# Mutating a minibinder against a putative phage abortive infection protein

The target was a putative phage abortive infection protein from Enterobacteriaceae.

Target sequence: MNREQKLSHYYRFVYNLLKFIDGSNLSDVHKKKYVNILRAQLSDYELLMLFYNGQSPKGKKFIFYFEKYSLLDNLPVNKLIFKIHVVFCEKSAWGDNDEALRYFPQTD

Starting binder sequence: MSSDDSDDSYDDREIKFLKKFEEILESNDSDEEKLLKILDLIEEFLEKSNSPFKETLLAIAKALKKAVKKNMANR

The predicted pose of the binder on its target:
């Protein structure tokens, strides 16, 4: 198995878990709890990889889950290639990520 | 099997995994039971994997199984 296939398996497993949890008859409280547990296992590097993978045709299906579950809440903005890349996802993807929220227009 | 058309090719282990995954989805189990079986299936697949992401995926599976089992016990 080459490196590209190993990375494809990683994205596929993460995506299928998110898809199952989100699409299930579980309560919204449990869906959020389980997605937050999944997010908590991701390193900064892996979260960064998911973010930039979300800008590709294969990975853009992740953007819905980023935005619905605020999966980028803990992504260190200083590890982005350029900090302005924060705007590649909607504000909701960033949750309470104060560093990232600075890049969105203030409406309040 | 309800496999998605992806631009990745599948080997025999992946095909077996996808068939088992679909069987779990089609079962009459509760969604908690389905999630536990999916996580067990992922762990089984990863046992023979040499992926640099194996540890993260196992950590996800173990943490989710613990949380689901705890919630089921509290019902």
């Amino acid at each position: 198995m080459n490196r590209e296939q190993k990375l494809s398996h990683y994205y596929r497993f993460v995506y299928n878990l998110l898809k199952f949890i989100d699409g299930s008859n579980l309560s919204d409280v449990h869906k959020k709890k389980y997605v937050n547990i999944l997010r908590a296992q991701l390193s900064d590097y892996e979260l960064l990889m998911l973010f930039y993978n979300g800008q590709s045709p294969k990975g853009k299906k992740f953007i819905f889950y980023f935005e619905k579950y605020s999966l980028l809440d803990n992504l260190p903005v200083n590890k982005l290639i350029f900090k302005i890349h924060v705007v590649f996802c909607e504000k909701s993807a960033w949750g309470d990520n104060d560093e990232a929220l600075r890049y969105f227009p203030q409406t309040d | 099997m309800s496999s998605d058309d992806s631009d990745d090719s599948y080997d025999d282990r992946e095909i077996k995994f996808l068939k088992k995954f679909e069987e779990i989805l089609e079962s009459n189990d509760s969604d908690e039971e389905k999630l536990l079986k999916i996580l067990d299936l992922i762990e089984e697949f990863l046992e023979k994997s040499n992926s640099p992401f194996k540890e993260t995926l196992l950590a996800i599976a173990k943490a989710l199984k613990k949380a689901v089992k705890k919630n089921m016990a509290n019902r």

All structures and binding changes here were predicted by computer, not measured.

## S6T/F17Y/K34G

It seemed from the prediction that the S6T/F17Y/K34G mutant bound far less strongly than the starting design, which served as the baseline. Binder F17 had packed against target F13 and binder K34 against target F20, while loop residue S6 had no stable contact. Glycine removes a side chain and tends to destabilize helices, but the mutant could not be placed reliably, so the cause stayed uncertain.

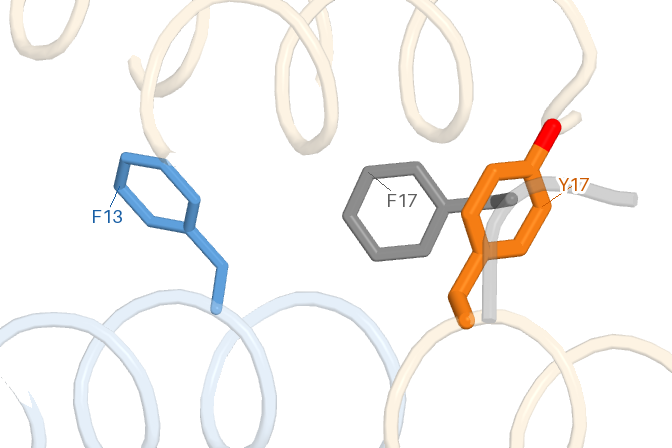
Binder F17Y beside target F13, with the old side chain gray, the new one orange and target residues blue. Here and below, any dashes link polar atoms that lie close in one sampled model; only those that persist from model to model count as bonds in the text.

## E32P/K34V/A59I

Predicted binding with E32P/K34V/A59I worsened sharply, again without a trustworthy pose. In the binder's second helix, E32 had rested on target L26 and K34 on target F20; A59, in the third, only grazed target Q41. Proline and valine are both poor helix formers and may have disturbed the second helix.

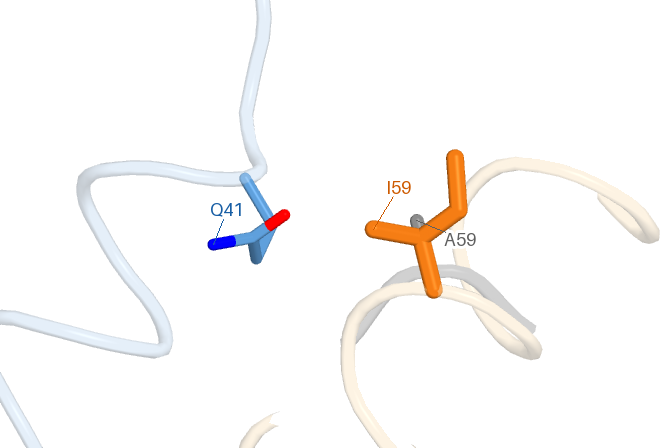
Binder A59I near target Q41.

## E32R/A59G/N71Q

For E32R/A59G/N71Q, the computed verdict was weaker binding. Binder R32 still lay against target L26, though neighboring D31 lost that contact, and G59 remained at the fringe of target Q41. In the third helix, binder N71 had hydrogen-bonded to target K33 and Y34. The longer glutamine bonded to target H30 instead, possibly a poor trade.

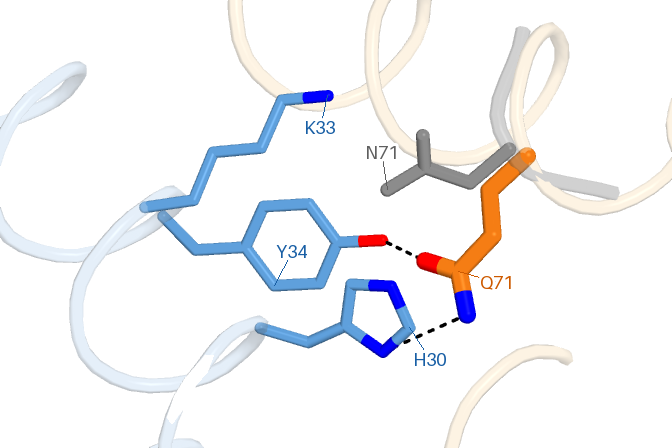
Binder N71Q with target H30, K33 and Y34.

## D7E/E32G/L35I

With D7E/E32G/L35I in place, the target was expected to be held much more weakly, and no dependable pose emerged. Binder D7 had only brushed target K58, but E32 covered target L26, and L35 nestled among target F20, I21 and Y34. Isoleucine branches closer to the backbone than leucine and might have fitted that patch badly.

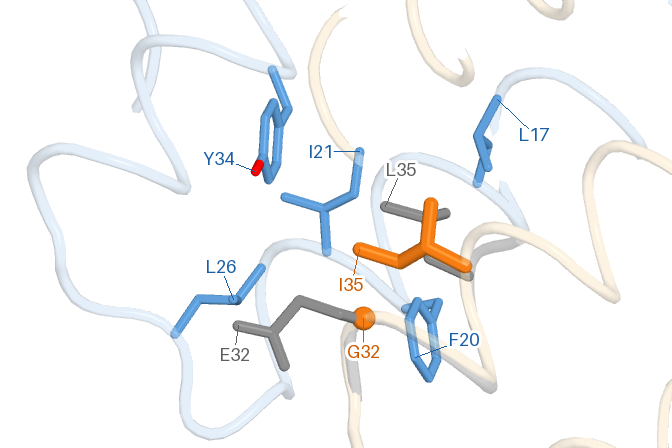
Binder L35I and E32G with target L17, F20, I21, L26 and Y34.

## I42L/F53Y/N71L

Under I42L/F53Y/N71L, the modelled interaction was severely undermined. Binder residue 42, in the second helix, switched from target L17 to F13. Binder loop residue F53 had touched target L7, Y10, E46 and M49, whereas tyrosine kept only Y10 and M49. Binder L71 leaned on target H30, its side chain unable to hydrogen-bond to K33 or Y34, and binder L35 lost target I21.

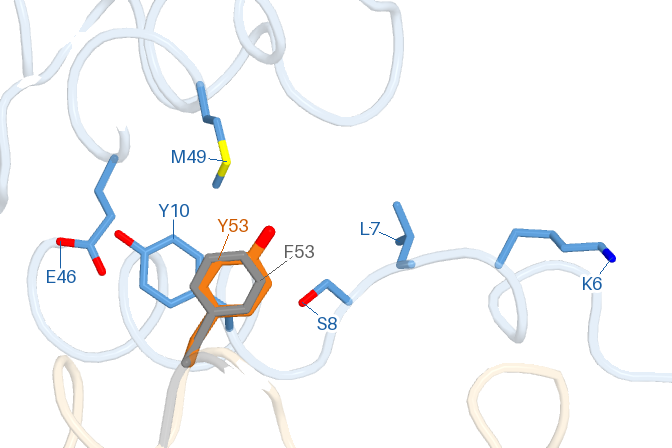
Binder F53Y with target K6, L7, S8, Y10, E46 and M49.

## L25I/E32Q/V68L

L25I/E32Q/V68L rendered the binder far less potent in the prediction. Binder residues 25, 32 and 68 kept their respective target partners, F20, L26 and Y34. The losses came elsewhere, between binder D31 and target L26, binder L35 and target Y34, and binder N71 and target K33. Even conservative swaps may have nudged the helices out of position.

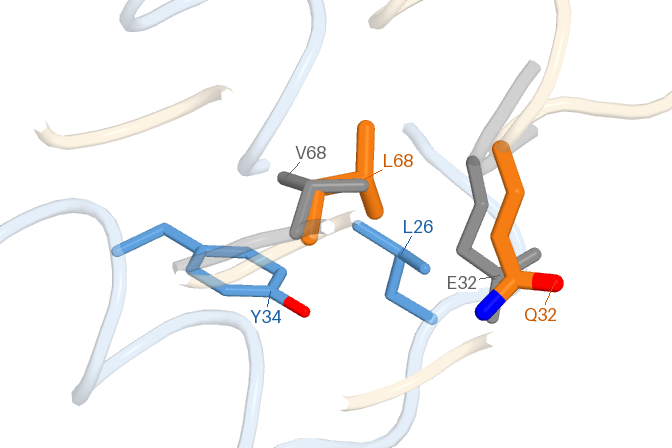
Binder V68L and E32Q with target L26 and Y34.

## M1S/L18F/S51V

The M1S/L18F/S51V mutant appeared to bind more strongly in the model and became the baseline. Binder residue 1 had no lasting contact before or after. In the first helix, F18 reached target R12, which leucine had not; aromatic rings often sit well against arginine. In the binder's loop, V51 came within grazing distance of target K6 and H9, and P52 gained target L7. Either region could have supplied the benefit.

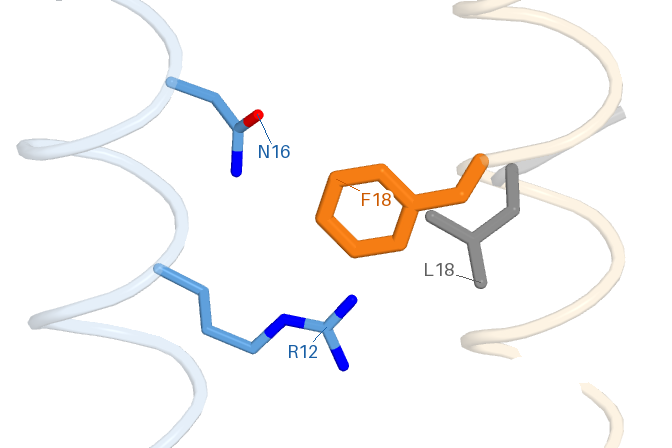
Binder L18F with target R12 and N16.

## D7W/P52A/F53M

Computed binding with D7W/P52A/F53M fell below the new baseline. Binder D7 had hydrogen-bonded to the backbone of target M1, while tryptophan found no regular partner. Binder A52 kept proline's packing on target K6 and L7 and added a backbone hydrogen bond with K6. Binder M53, however, lost the ring's contacts with target L7 and Y45. The losses presumably outweighed the new bond.

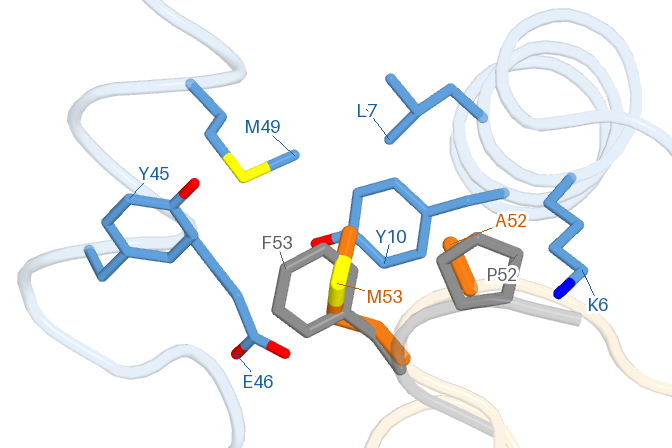
Binder F53M and P52A with target K6, L7, Y10, Y45, E46 and M49.

## L35A/N50P/F53Y

The verdict on L35A/N50P/F53Y was a large drop in predicted binding. Binder Y53 retained phenylalanine's partners this time, and residue 50 still just skimmed target K6. Binder A35 kept target F20 but fell short of I21 and Y34. Binder L46 gained target F13, while binder E32 and L39 lost target L26 and L17, suggesting that the second helix had shifted.

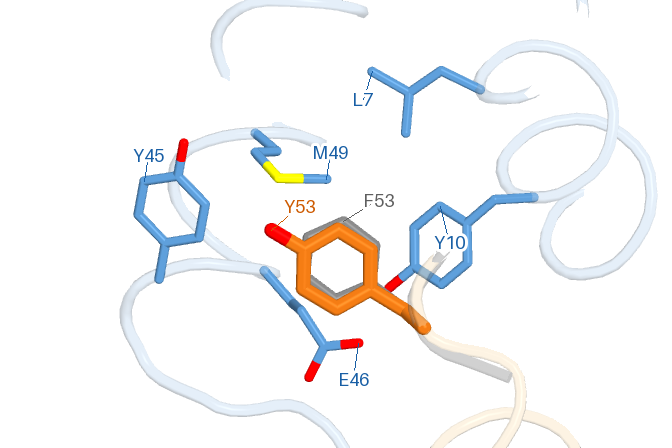
Binder F53Y with target L7, Y10, Y45, E46 and M49.

## E14R/L35H/F53L

Had E14R/L35H/F53L been adopted, the predicted hold on the target would have been far weaker. No credible pose was found, leaving only chemical inference. Binder E14 had formed a salt bridge with target R12, which arginine would repel. Histidine brought polarity to binder L35's greasy site, and leucine removed the ring from binder position 53.

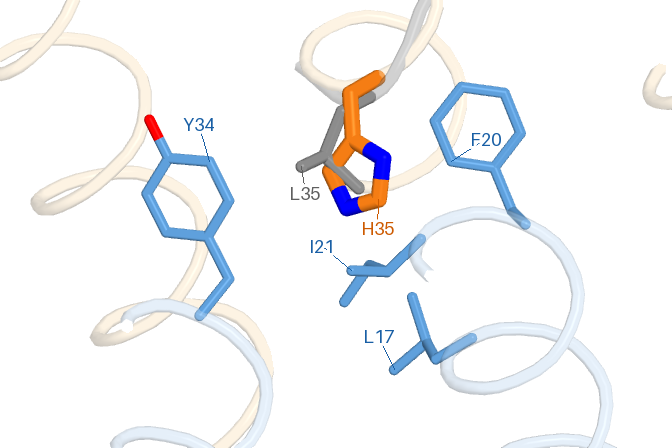
Binder L35H, laid onto the earlier design's pose, with target L17, F20, I21 and Y34.

## E14Q/K34Q/L39A

E14Q/K34Q/L39A greatly weakened the modelled interaction. Binder Q14 hydrogen-bonded to target H9 but, being neutral, gave up the salt bridge with target R12. Binder Q34 stayed on target F20, while A39 no longer reached target L17 and L35 slipped off target I21. Lost charge pairing and thinner hydrophobic packing were both plausible causes.

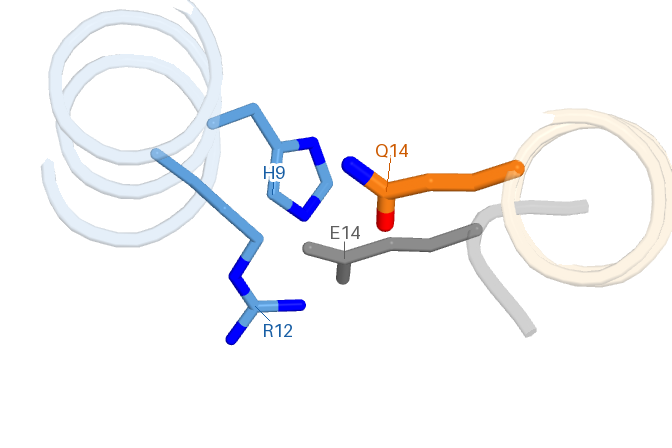
Binder E14Q with target H9 and R12.

## E32Y/L35I/V68M

E32Y/L35I/V68M left the binder much less potent by computation. Binder Y32 and M68 maintained contact with target L26 and Y34, respectively, and binder D31 moved its packing from target L26 to N25. Like alanine earlier, isoleucine at binder position 35 touched target F20 but missed I21 and Y34, hinting that leucine's shape mattered as well as its hydrophobicity.

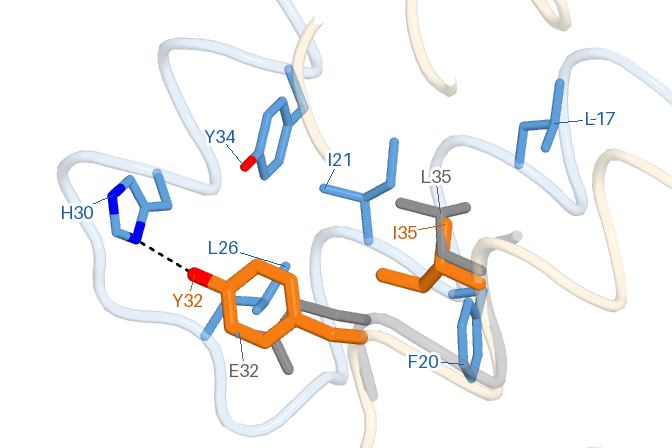
Binder L35I and E32Y with target L17, F20, I21, L26, H30 and Y34.

## S2Y/F21Y/P52A

It seemed that S2Y/F21Y/P52A bound more tightly in the prediction, and this mutant became the baseline. Binder residue 2 stayed unengaged, and Y21 only brushed target N16 and F20, where phenylalanine had packed on N16. Binder A52 again made the backbone hydrogen bond with target K6, plausibly because alanine has the amide hydrogen that proline lacks. Binder F45 and N50 also gained target H9 and K6, respectively. P52A was an appealing explanation, but it was never tested alone.

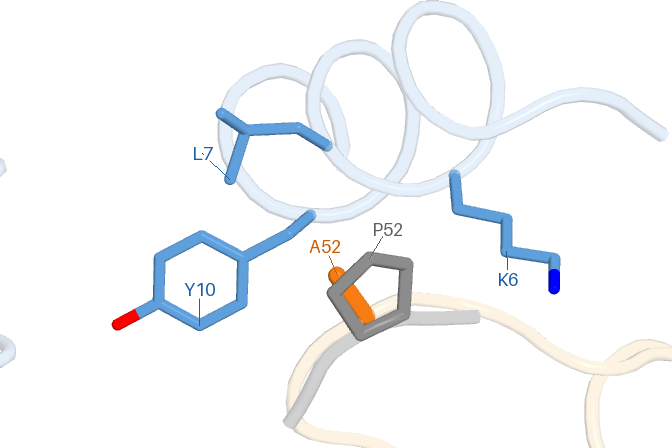
Binder P52A with target K6, L7 and Y10.

## F17Y/F53H/N71D

Predicted binding with F17Y/F53H/N71D held about level, so the baseline stayed. Binder Y17 remained on target F13. Binder H53 lost target L7 but hydrogen-bonded to E46, and binder D71 formed a salt bridge with target K33 while still bonding to Y34. In the binder's loop, N50 moved from target K6 to Q5, V51 left target Y10, and A52 lost its backbone bond. Gains and losses may have cancelled.

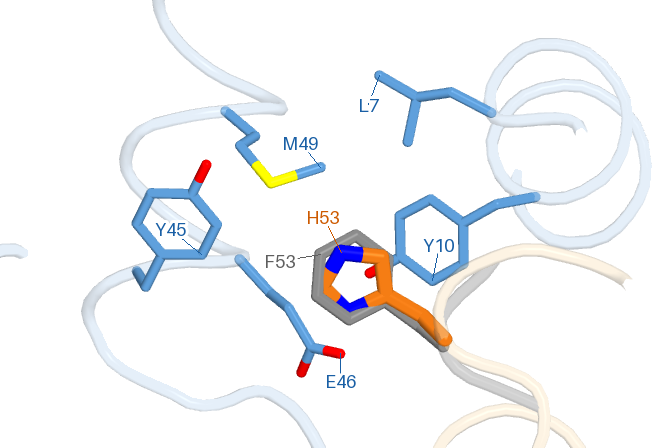
Binder F53H with target L7, Y10, Y45, E46 and M49.

## L35N/F53M/A63V

For L35N/F53M/A63V, the modelled verdict was much poorer binding, with no reliable placement on the target. Asparagine put a polar amide where binder L35 had met target F20 and I21, and methionine replaced the ring at binder position 53. Valine added bulk at binder A63, which had sat just within reach of target I37 and Q41. Any of these could have contributed.

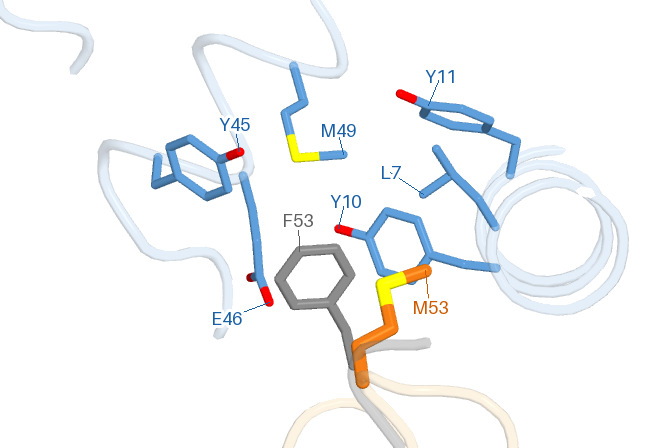
Binder F53M, laid onto the earlier design's pose, with target L7, Y10, Y11, Y45, E46 and M49.

## F18L/K34E/A63L

With F18L/K34E/A63L, the target was expected to be held far more loosely. Returning to leucine at binder position 18 removed the contact with target R12. Binder E34 still lay on target F20 despite its reversed charge, and the larger L63 now pressed against target Q41. These modest contact changes did not fully explain so large a drop.

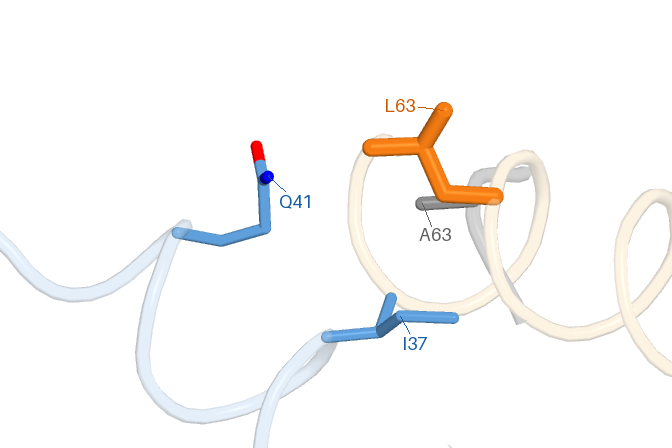
Binder A63L with target I37 and Q41.

## F17Y/N50D/A59S

F17Y/N50D/A59S left the computed interaction essentially undisturbed, and the baseline was kept. Binder Y17 again packed on target F13, D50 added a salt bridge with target K6, and S59 turned a glancing contact with target Q41 into a hydrogen bond. Such polar pairs compete with water, which may explain the lack of a net gain.

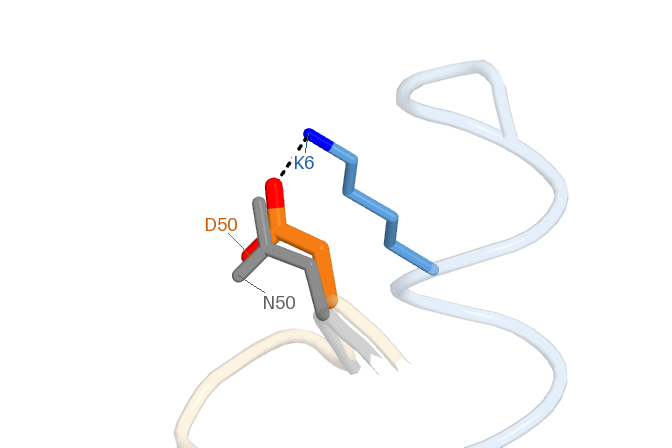
Binder N50D with target K6.

## Y10L/I42F/F53M

Y10L/I42F/F53M made the binder less potent in the model. Binder Y10 had no consistent contact in this baseline, and leucine merely grazed target R12. Binder F42 kept target F13 and L17, while nearby L46 gained target F13 and F45 lost target H9. Binder M53 once more missed target L7 and Y45, suggesting that a flexible chain covered this site less well than a ring.

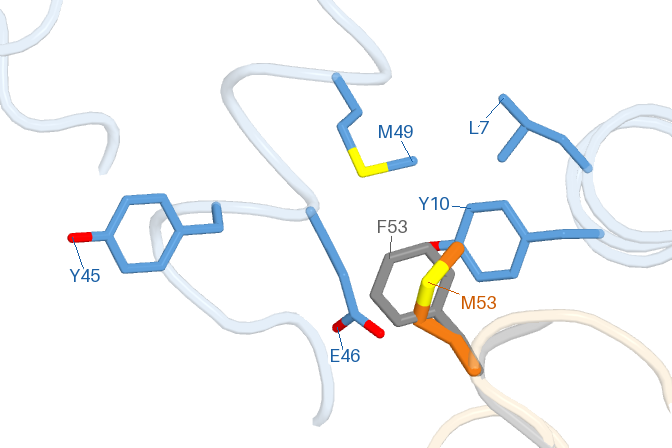
Binder F53M with target L7, Y10, Y45, E46 and M49.

## K34R/L35Y/L57I

The K34R/L35Y/L57I mutant appeared to bind far more weakly in the prediction and had no convincing pose. Binder K34 and L35 had shared target F20, with L35 also touching I21, while binder L57 in the third helix lay on target Y10 and F13. Tyrosine may have been too bulky at position 35, though the other mutations could not be ruled out.

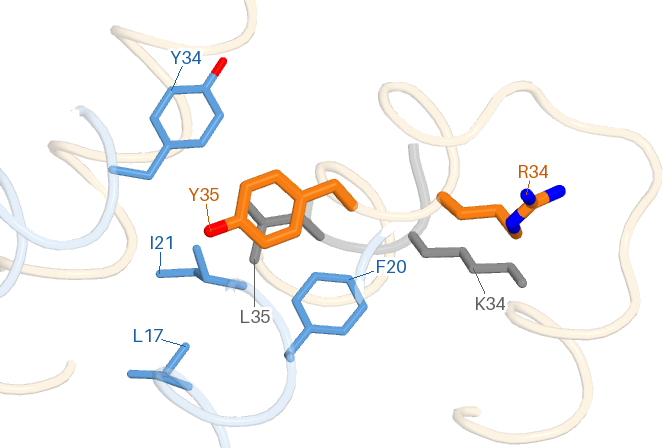
Binder L35Y and K34R with target L17, F20, I21 and Y34.

## The final design and what the target wants

The best design carried M1S/S2Y/L18F/F21Y/S51V/P52A. It had a confidently modelled interface and was predicted to bind better than the starting design.

Final binder sequence: SYSDDSDDSYDDREIKFFKKYEEILESNDSDEEKLLKILDLIEEFLEKSNVAFKETLLAIAKALKKAVKKNMANR

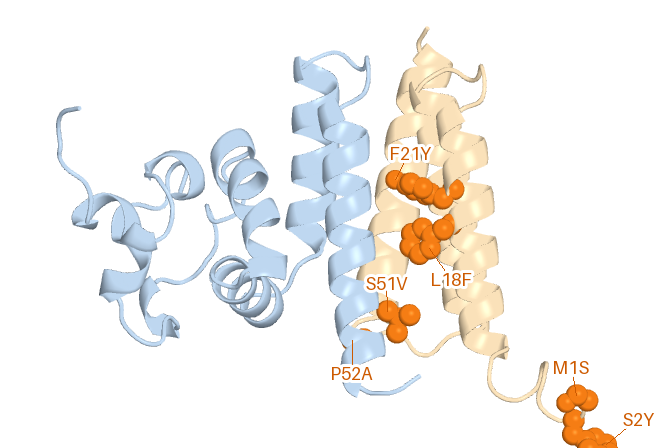
The whole final complex, with the target pale blue, the binder pale orange and side chains that differ from the start as orange spheres.

The predictions favored hydrophobic coverage of target F13, L17, F20 and I21, supplied by binder F17, L25, L35, I38, L39, I42 and F45. Binder L57, I60, L64, A67 and V68 extended it across target Y10, L38, I37 and Y34. Leucine at binder position 35 looked especially worth keeping, since smaller, larger, polar and beta-branched replacements all came with large predicted losses. Every mutant that altered binder E32 or K34 also fared worse, though mutations always came in groups and none could be blamed alone.

In the binder's loop, the models favored a ring at position 53 against target Y10, Y45, E46 and M49. Phenylalanine was retained and histidine was tolerated in one combination, while tyrosine, leucine and methionine appeared only in weaker mutants. Valine at 51 and alanine at 52, with its backbone free to bond to target K6, each accompanied a predicted gain.

Around the edges, the predictions favored binder E14 and F18 as acidic and aromatic partners for target R12, and asparagine or aspartate at binder position 71 for target K33 and Y34. Extra polar pairs brought no clear benefit. They argued against putting glycine or proline in the binder's second helix, removing the charge at 14, or thinning the hydrophobic face.